Side-chain changes in a minibinder against a Streptomyces DUF6624 protein

The starting design was a 63-residue minibinder that laid two helices against a DUF6624 domain-containing protein from Streptomyces. All structures and binding outcomes described here were computed, and none came from an assay.

Target, possibly one domain of the protein: MRELLAHEHPPAHQPDTTYTSGLSSPGPLNREVAALLCRLHQEGLTARTTRDRVPVKDELLTMVRWEQRATRELAQILHTYGWPGPAMVGDVAAEAAWWSVLMSDRYLDFQRFALHLLTEAVNHQRAPDRHLAYLTDRLLMHDGQPQLYGTQYVLLHDTTVHLHPVASLELLAERRHRAGLKHERRDADMHLLALTRGPLWGPRPASTLPASWRIR

Starting binder: MDDDDLDKVIDFAKRVQKRVKEIIKRYPGKLSDEGKDFLKFILENATFNFGRFDSGKAPFPFA

The two are predicted to dock like this:
């Protein structure tokens, strides 16, 4: 059986790197991959910036086609190099890659593959715990399961916004601390929730949640 | 994605935009920079994530 992970990773496992003549300055080890990741992220930001204007159909279709091409490019990078952490591509490009994966909700098989790579990268201290926490919560939400870190909100068809249900609220602060998140939700989140609890935002209907993860 | 799906996304984005404008109008000058960024993120998610915010049993994914 041919596996999708049969692509060779960069030779980061080489046991003997006694001398490298290309390391005269501190920078990303793979500048070409870093540039690709930053380009994909920037294109995504441009495509998603509505500036209070609803797109017309042609713009939306262009964005859907772009998303398919961008996800294919991102998947090729991840298959070839593994998870592009800060040591490989620098902090900026690593953040860009992580955001691009988070936003690839139309491609759940890819997101699950990316989660596997990111989990391994974090276990070997090659990526921030924060990145793993967000992607884990994103996929738990897509799987209809309670989230662990409280990072995901849902926008329902009635235009209301709700925090996606959190597993074991009594352990939330500890889980967030271990993941390098603030031990409380950000002040901005609490301020926005206070502002948005008016009649423009409704409670999430309990009947639309799986019984296994309803908030008690 | 077919034309009916695009119409639904556009209609939903219009409703979300109206809601965000109402929130901003109701609370003039009281939103922090982070609060403004969160509302912008909500609008962007409504417009370009095509209603896949809740993969559980929520009643209204966009498809």
């Amino acid at each position: 059986m041919r596996e999708l992970l049969a692509h060779e990773h960069p030779p980061a496992h080489q046991p003997d790197t006694t001398y490298t003549s290309g390391l005269s300055s501190p920078g990303p080890l793979n500048r070409e991959v870093a540039a690709l990741l930053c380009r994909l992220h920037q294109e995504g930001l441009t495509a998603r910036t509505t500036r209070d204007r609803v797109p017309v159909k042609d713009e939306l279709l262009t964005m859907v086609r772009w998303e398919q091409r961008a996800t294919r490019e991102l998947a090729q990078i991840l298959h070839t190099y593994g998870w592009p952490g800060p040591a490989m591509v620098g902090d900026v490009a690593a953040e860009a890659a992580w955001w691009s994966v988070l936003m690839s909700d139309r491609y759940l098989d890819f997101q699950r593959f990316a989660l596997h790579l990111l989990t391994e990268a974090v276990n070997h201290q090659r990526a921030p715990d924060r990145h793993l926490a967000y992607l884990t919560d994103r996929l738990l939400m897509h799987d209809g399961q309670p989230q662990l870190y409280g990072t995901q909100y849902v926008l329902l068809h009635d235009t209301t916004v709700h925090l996606h249900p959190v597993a074991s609220l009594e352990l939330l602060a500890e889980r967030r601390h271990r993941a390098g998140l603030k031990h409380e939700r950000r002040d901005a989140d609490m301020h926005l929730l206070a502002l948005t609890r008016g009649p423009l935002w409704g409670p999430r209907p309990a009947s639309t949640l799986p019984a296994s993860w309803r908030i008690r | 994605m077919d034309d009916d799906d695009l119409d639904k996304v556009i209609d939903f984005a219009k409703r979300v935009q109206k809601r965000v404008k109402e929130i901003i109008k109701r609370y003039p000058g009281k939103l922090s920079d982070e609060g403004k960024d969160f509302l912008k993120f909500i609008l962007e998610n409504a417009t370009f994530n095509f209603g896949r915010f809740d993969s559980g049993k929520a009643p209204f994914p966009f498809a």

On the binder's first helix, L6, V9 and I10 gathered around target L60, D7 made a salt bridge with target K57, and F12 lay against target L155 to H157. The second helix set F38 on target L192 and F41 on target W99. A loop and short strand followed. Each step changed the parent, meaning the best design so far.

The first step made A46V and F48W in the second helix, where A46 grazed target L155 and F48 rested on target R48, T50 and M63. The changes left predicted binding about as it was, and the parent stayed. W48 kept only target R48, so the larger ring apparently added nothing.

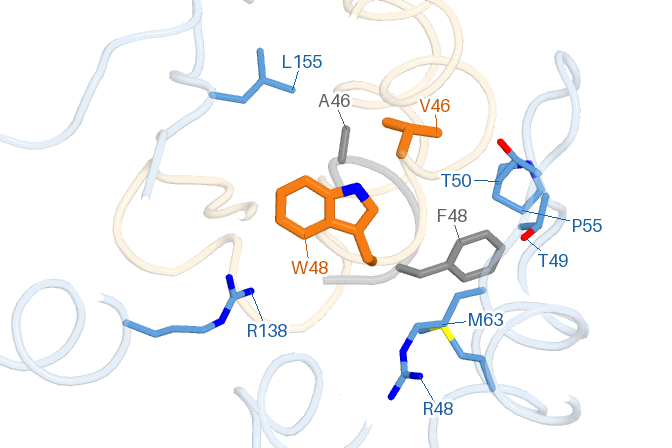
F48W and A46V near target R48, M63 and L155, with old side chains gray, new ones orange and target residues blue. These views use one predicted model apiece and draw its polar contacts as dashes; the text goes by what most predictions agree on, which may be fewer bonds.

Next came I42M and F60H. I42 sat against target L155, V161 and W201, while F60, in the strand, had no steady partner. Benchmarked against the parent, the variant ranked about equally for predicted binding. M42 reached target V161 and T196, seemingly trading one nonpolar fit for another.

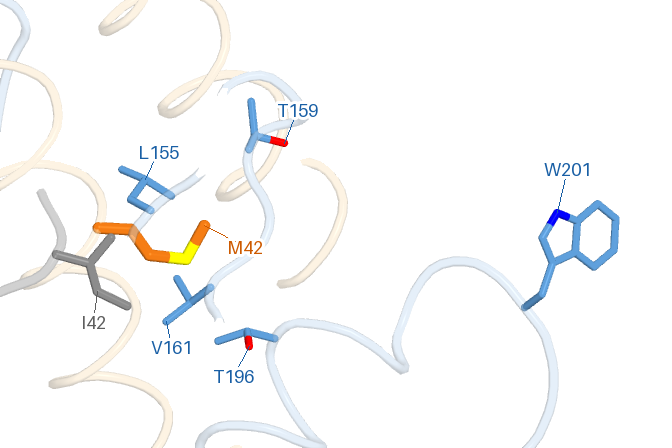
I42M among target L155, V161, T196 and W201.

Step three paired L39V, at a helix position skimming target W201, with F48D, removing the ring from target R48, T50 and M63. The modelled interaction was essentially undisturbed. D48 formed a salt bridge with target R48, which may have offset the lost packing.

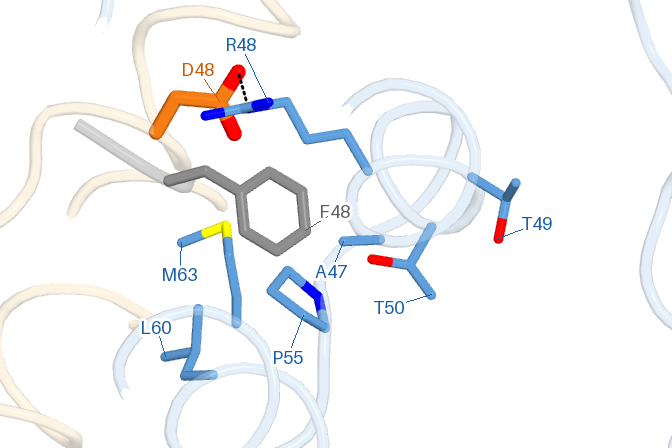
F48D beside target R48, T50 and M63.

K14A and K21R changed the first helix, where K14 leaned on target V54 and K21 had no lasting contact. Predicted binding stayed about level. Alanine still reached target V54, suggesting that this contact needed little side chain, and R21 hydrogen-bonded to the backbone of target D52.

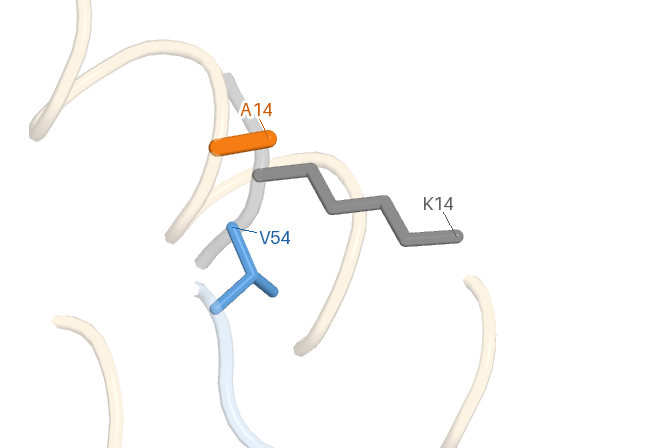
K14A next to target V54.

Step five made F12W and E44Q. F12 covered target L155, L156, H157 and T159, and E44 brushed target R48 and T49. The variant ranked alongside the parent, still the starting design, for predicted binding. W12 kept all but target T159, and Q44 remained peripheral.

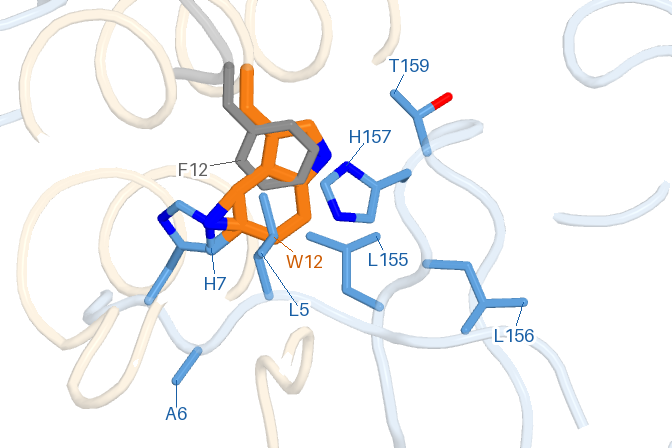
F12W against target L155, L156, H157 and T159.

Step six combined Q17R in the first helix with P59Y in the strand. Q17 touched target V54 and hydrogen-bonded to the backbone of target D52, while P59 had no stable partner. With these changes the modelled interaction was reinforced, and the variant became the parent. R17 kept those contacts and added packing against target D52 and R53. Y59 lay on target M141 and V154, its backbone bonding to target R138. In this parent the strand paired with the target's own strand, which tyrosine may have helped by supplying a broad ring and lifting proline's backbone restriction. Neither change was tested alone.

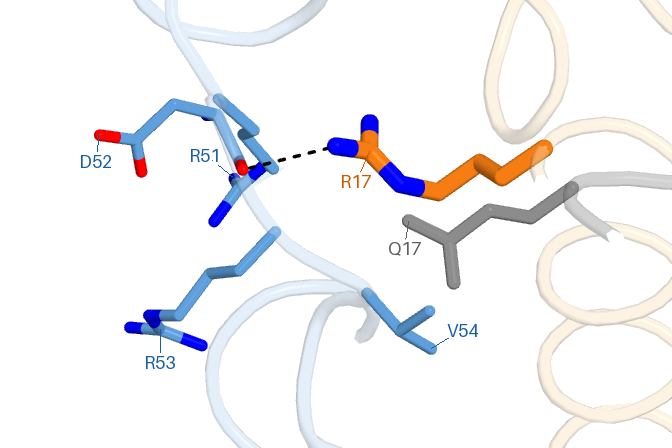
Q17R near target D52, R53 and V54.

K14R and L31F followed, where K14 touched target V54 and L31, between the helices, touched target L195. They left predicted binding much the same. R14 kept its partner and F31 moved to target L192, apparently just exchanging one leucine for another.

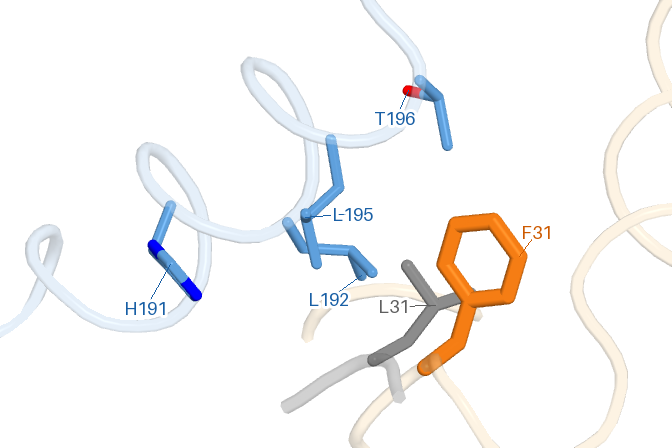
L31F near target L192 and L195.

Step eight put A58V and P61Q in the strand. A58 paired backbones with target L155, and P61 nestled against target W99, M103 and Y134. The variant ranked about level with the parent for predicted binding. V58 preserved the pairing. Q61 kept only target Y134 but hydrogen-bonded to target R138, perhaps in compensation.

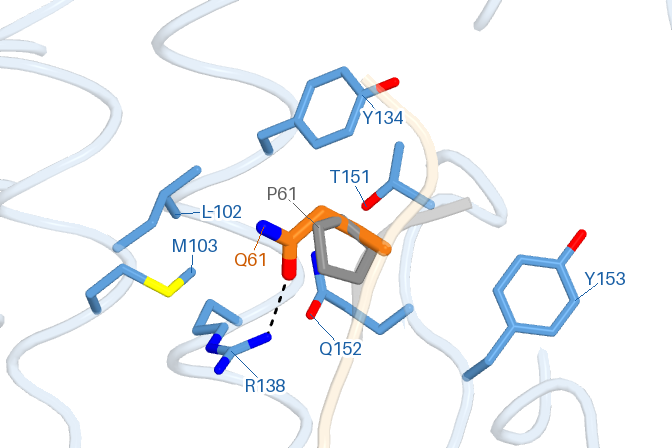
P61Q among target M103, Y134 and R138.

R15K and L31V replaced an arginine bonded to the backbone of target H157 and the leucine on target L195. The computed interaction was largely undisturbed. Both shorter side chains made only glancing contact, so neither original contact seemed essential.

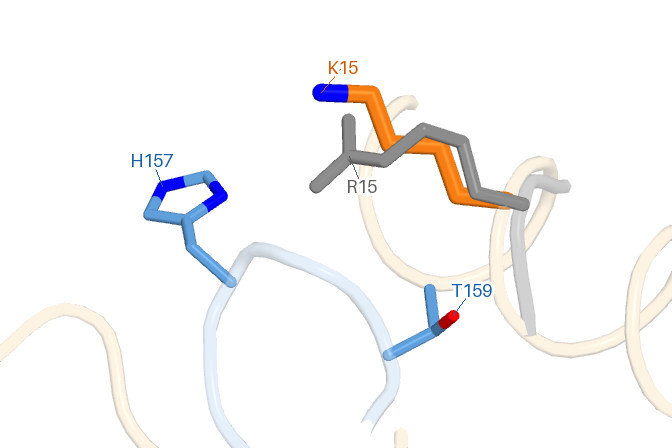
R15K beside target H157 and T159.

Step ten made F12M and F60L. F12 lay along target L155 to H157, and F60 now met target Y153, L155 and V161. Predicted binding hardly moved. M12 let go of target L155 and L60 of target V161, but the backbone bond to target Y153 survived and may have mattered more than the ring.

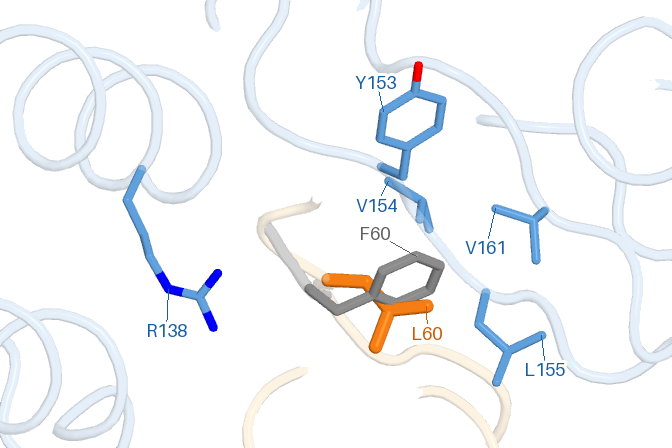
F60L against target Y153, L155 and V161.

At the tail came F62Y and A63L. F62 paired backbones with target T151 and touched target Y153 and D189, while A63 met target Y134. Against the parent, the variant ranked about equally for predicted binding and was not kept. Y62 gained a backbone hydrogen bond to target Y134 but lost target D189, and L63 found no new partner.

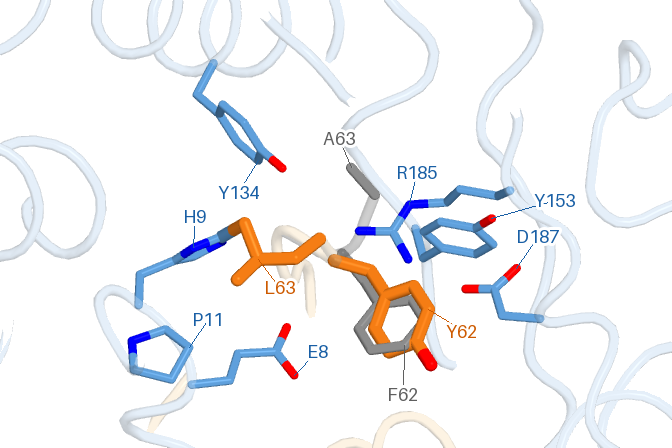
F62Y and A63L near target Y134 and Y153.

Step twelve made F50Y and G56E in the loop before the strand. F50 had no steady contact in this parent, and G56 only grazed target H157. The modelled interaction was greatly reinforced, and both changes were carried forward. Y50 hydrogen-bonded to target H157, while E56 packed against that histidine and paired with its backbone. The added hydroxyl and extended strand pairing plausibly secured the loop, though their shares could not be separated. Elsewhere, binder V20 and K21 picked up target M1.

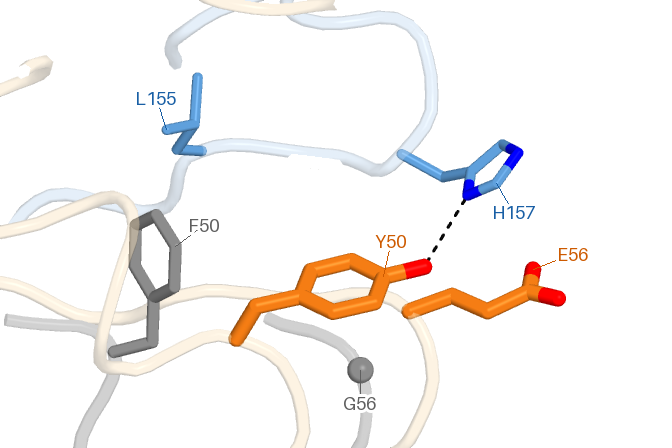
G56E and F50Y beside target L155 and H157.

R19H, D37E and F53A came together. R19 rested on target T159, D37 hydrogen-bonded to target H7 and touched target P11, and the loop's F53 lay on target D105 and H142. The changes sharply weakened predicted binding and were dropped. H19 kept only a faint contact, and E37 and A53 had no steady ones. Losing the ring's packing or the aspartate's hydrogen bond could explain this, as could the shorter reach at position 19.

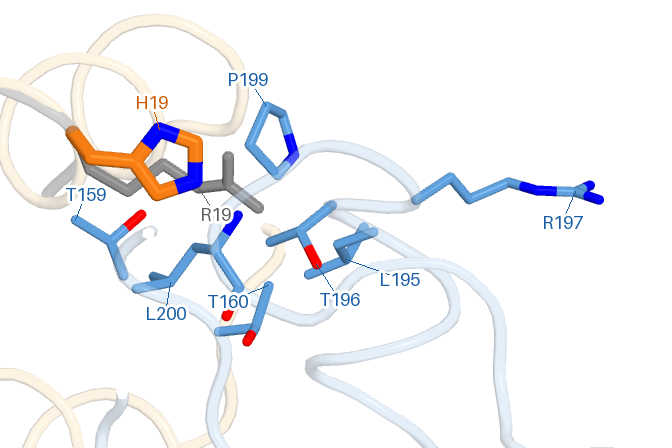
R19H near target T159 and L200.

Step fourteen made K57R and P61H in the strand. Binder K57 lay across target V154 and L156, and P61 against target W99, M103 and Y134. The variant ranked far below the parent for predicted binding. R57 kept the same partners, whereas H61 lost target W99 and M103 and gained target L102, making histidine the likelier cause.

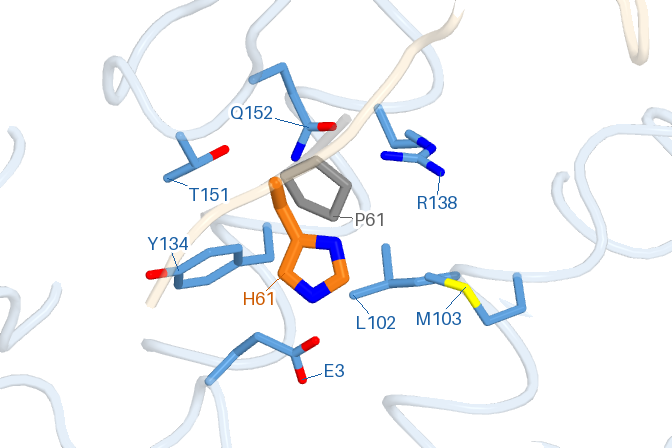
P61H among target L102, M103 and Y134.

P61H was then paired with F62Y, changing that same proline and the neighbouring residue that held target T151 and Y153. The computed interaction was badly undermined, and the parent stayed. H61 touched target W99, L102 and Y134, but Y62 lost the backbone bond to target T151. Since tyrosine had kept that bond earlier, histidine probably displaced the tail.

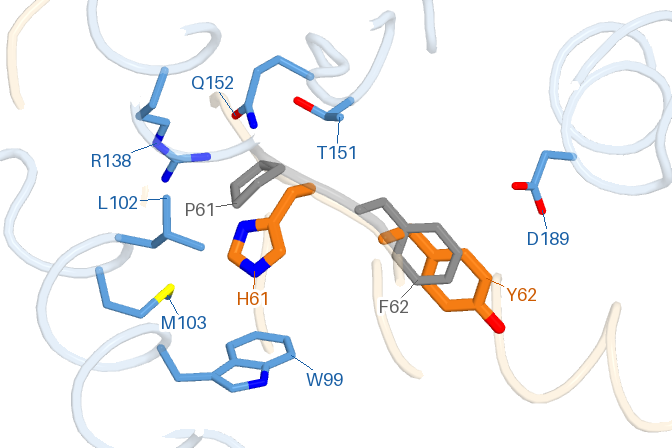
P61H and F62Y near target W99, L102, M103 and T151.

Step sixteen combined K21L, F62Y and A63P. K21 touched target M1, F62 held target T151 and Y153, and A63 skimmed target Y134. The changes strengthened predicted binding, giving a new parent. L21 stayed on target M1, Y62 added a backbone bond to target Y134, and P63 settled against target W99. Leucine suits a methionine neighbour and proline stacks well on tryptophan, so either may have helped, but no change was isolated.

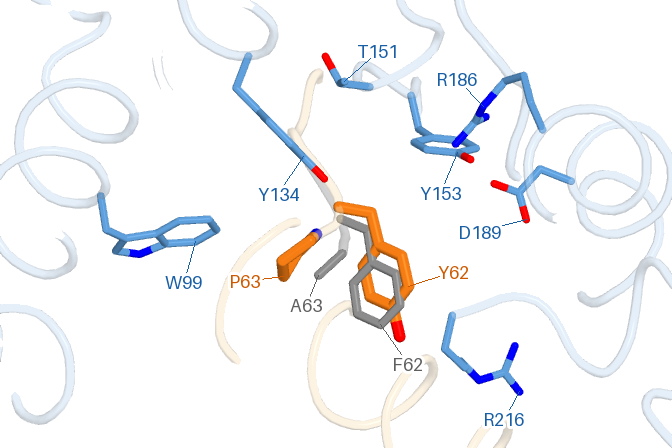
F62Y and A63P near target W99, Y134 and Y153.

Step seventeen made G51L, at a loop position without a steady partner, and P61H, at the proline on target W99, M103 and Y134. The variant ranked far lower than the parent for predicted binding and was discarded. L51 merely brushed target V64 and R106, and H61 again exchanged target M103 for L102. Histidine was never tried alone, but every variant carrying it fell steeply. Glutamine had also lost target M103, in an earlier parent and without evident cost, so the trouble may have been a rigid ring that lacked glutamine's bond to target R138.

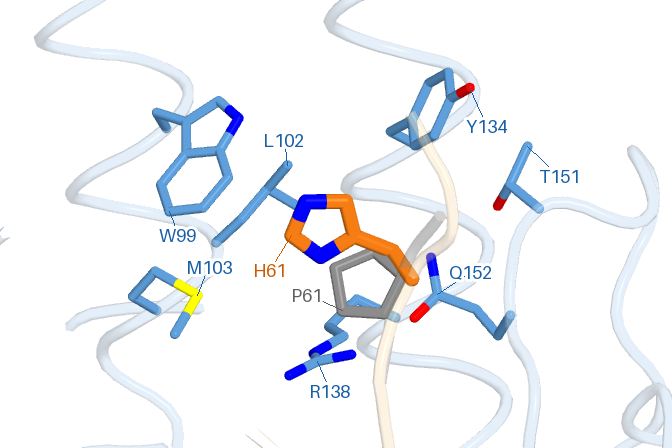
P61H against target W99, L102, M103 and Y134.

The best design was therefore the one from step sixteen, carrying Q17R, K21L, F50Y, G56E, P59Y, F62Y and A63P. It ranked far above the start for predicted binding, and its interface was modelled with confidence.

Final binder: MDDDDLDKVIDFAKRVRKRVLEIIKRYPGKLSDEGKDFLKFILENATFNYGRFDSEKAYFPYP

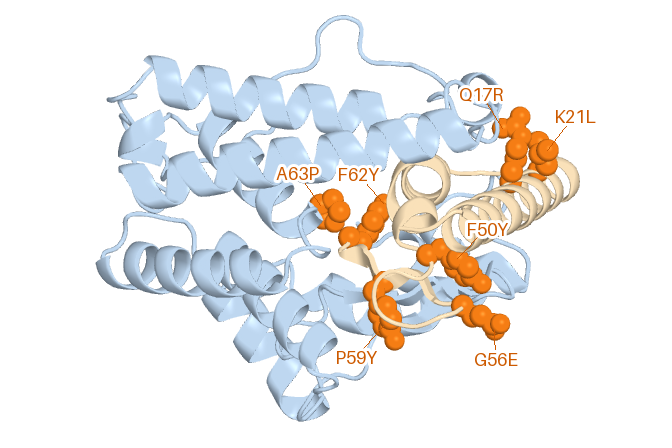
The final complex, with the target pale blue, the binder pale orange and side chains that differ from the start as orange spheres.

For this target, the predictions favored a binder whose backbone at positions 56, 58, 60 and 62 paired with target H157, L155, Y153 and T151. Around that pairing they favored a hydrogen-bonding tyrosine at 50 and glutamate at 56 by target H157, an aromatic ring at 59 on target M141 and V154, and compact prolines at 61 and 63 by target W99. On the first helix, the preferred design kept nonpolar side chains on target L60, with arginine at 17 by target D52 and leucine at 21 on target M1. These preferences came from grouped changes. Binder positions 12, 14 and 48 tolerated substitution, and extra bulk there brought no predicted gain. The predictions argued most consistently against histidine at 61, and also against giving up R19, D37 and F53 together.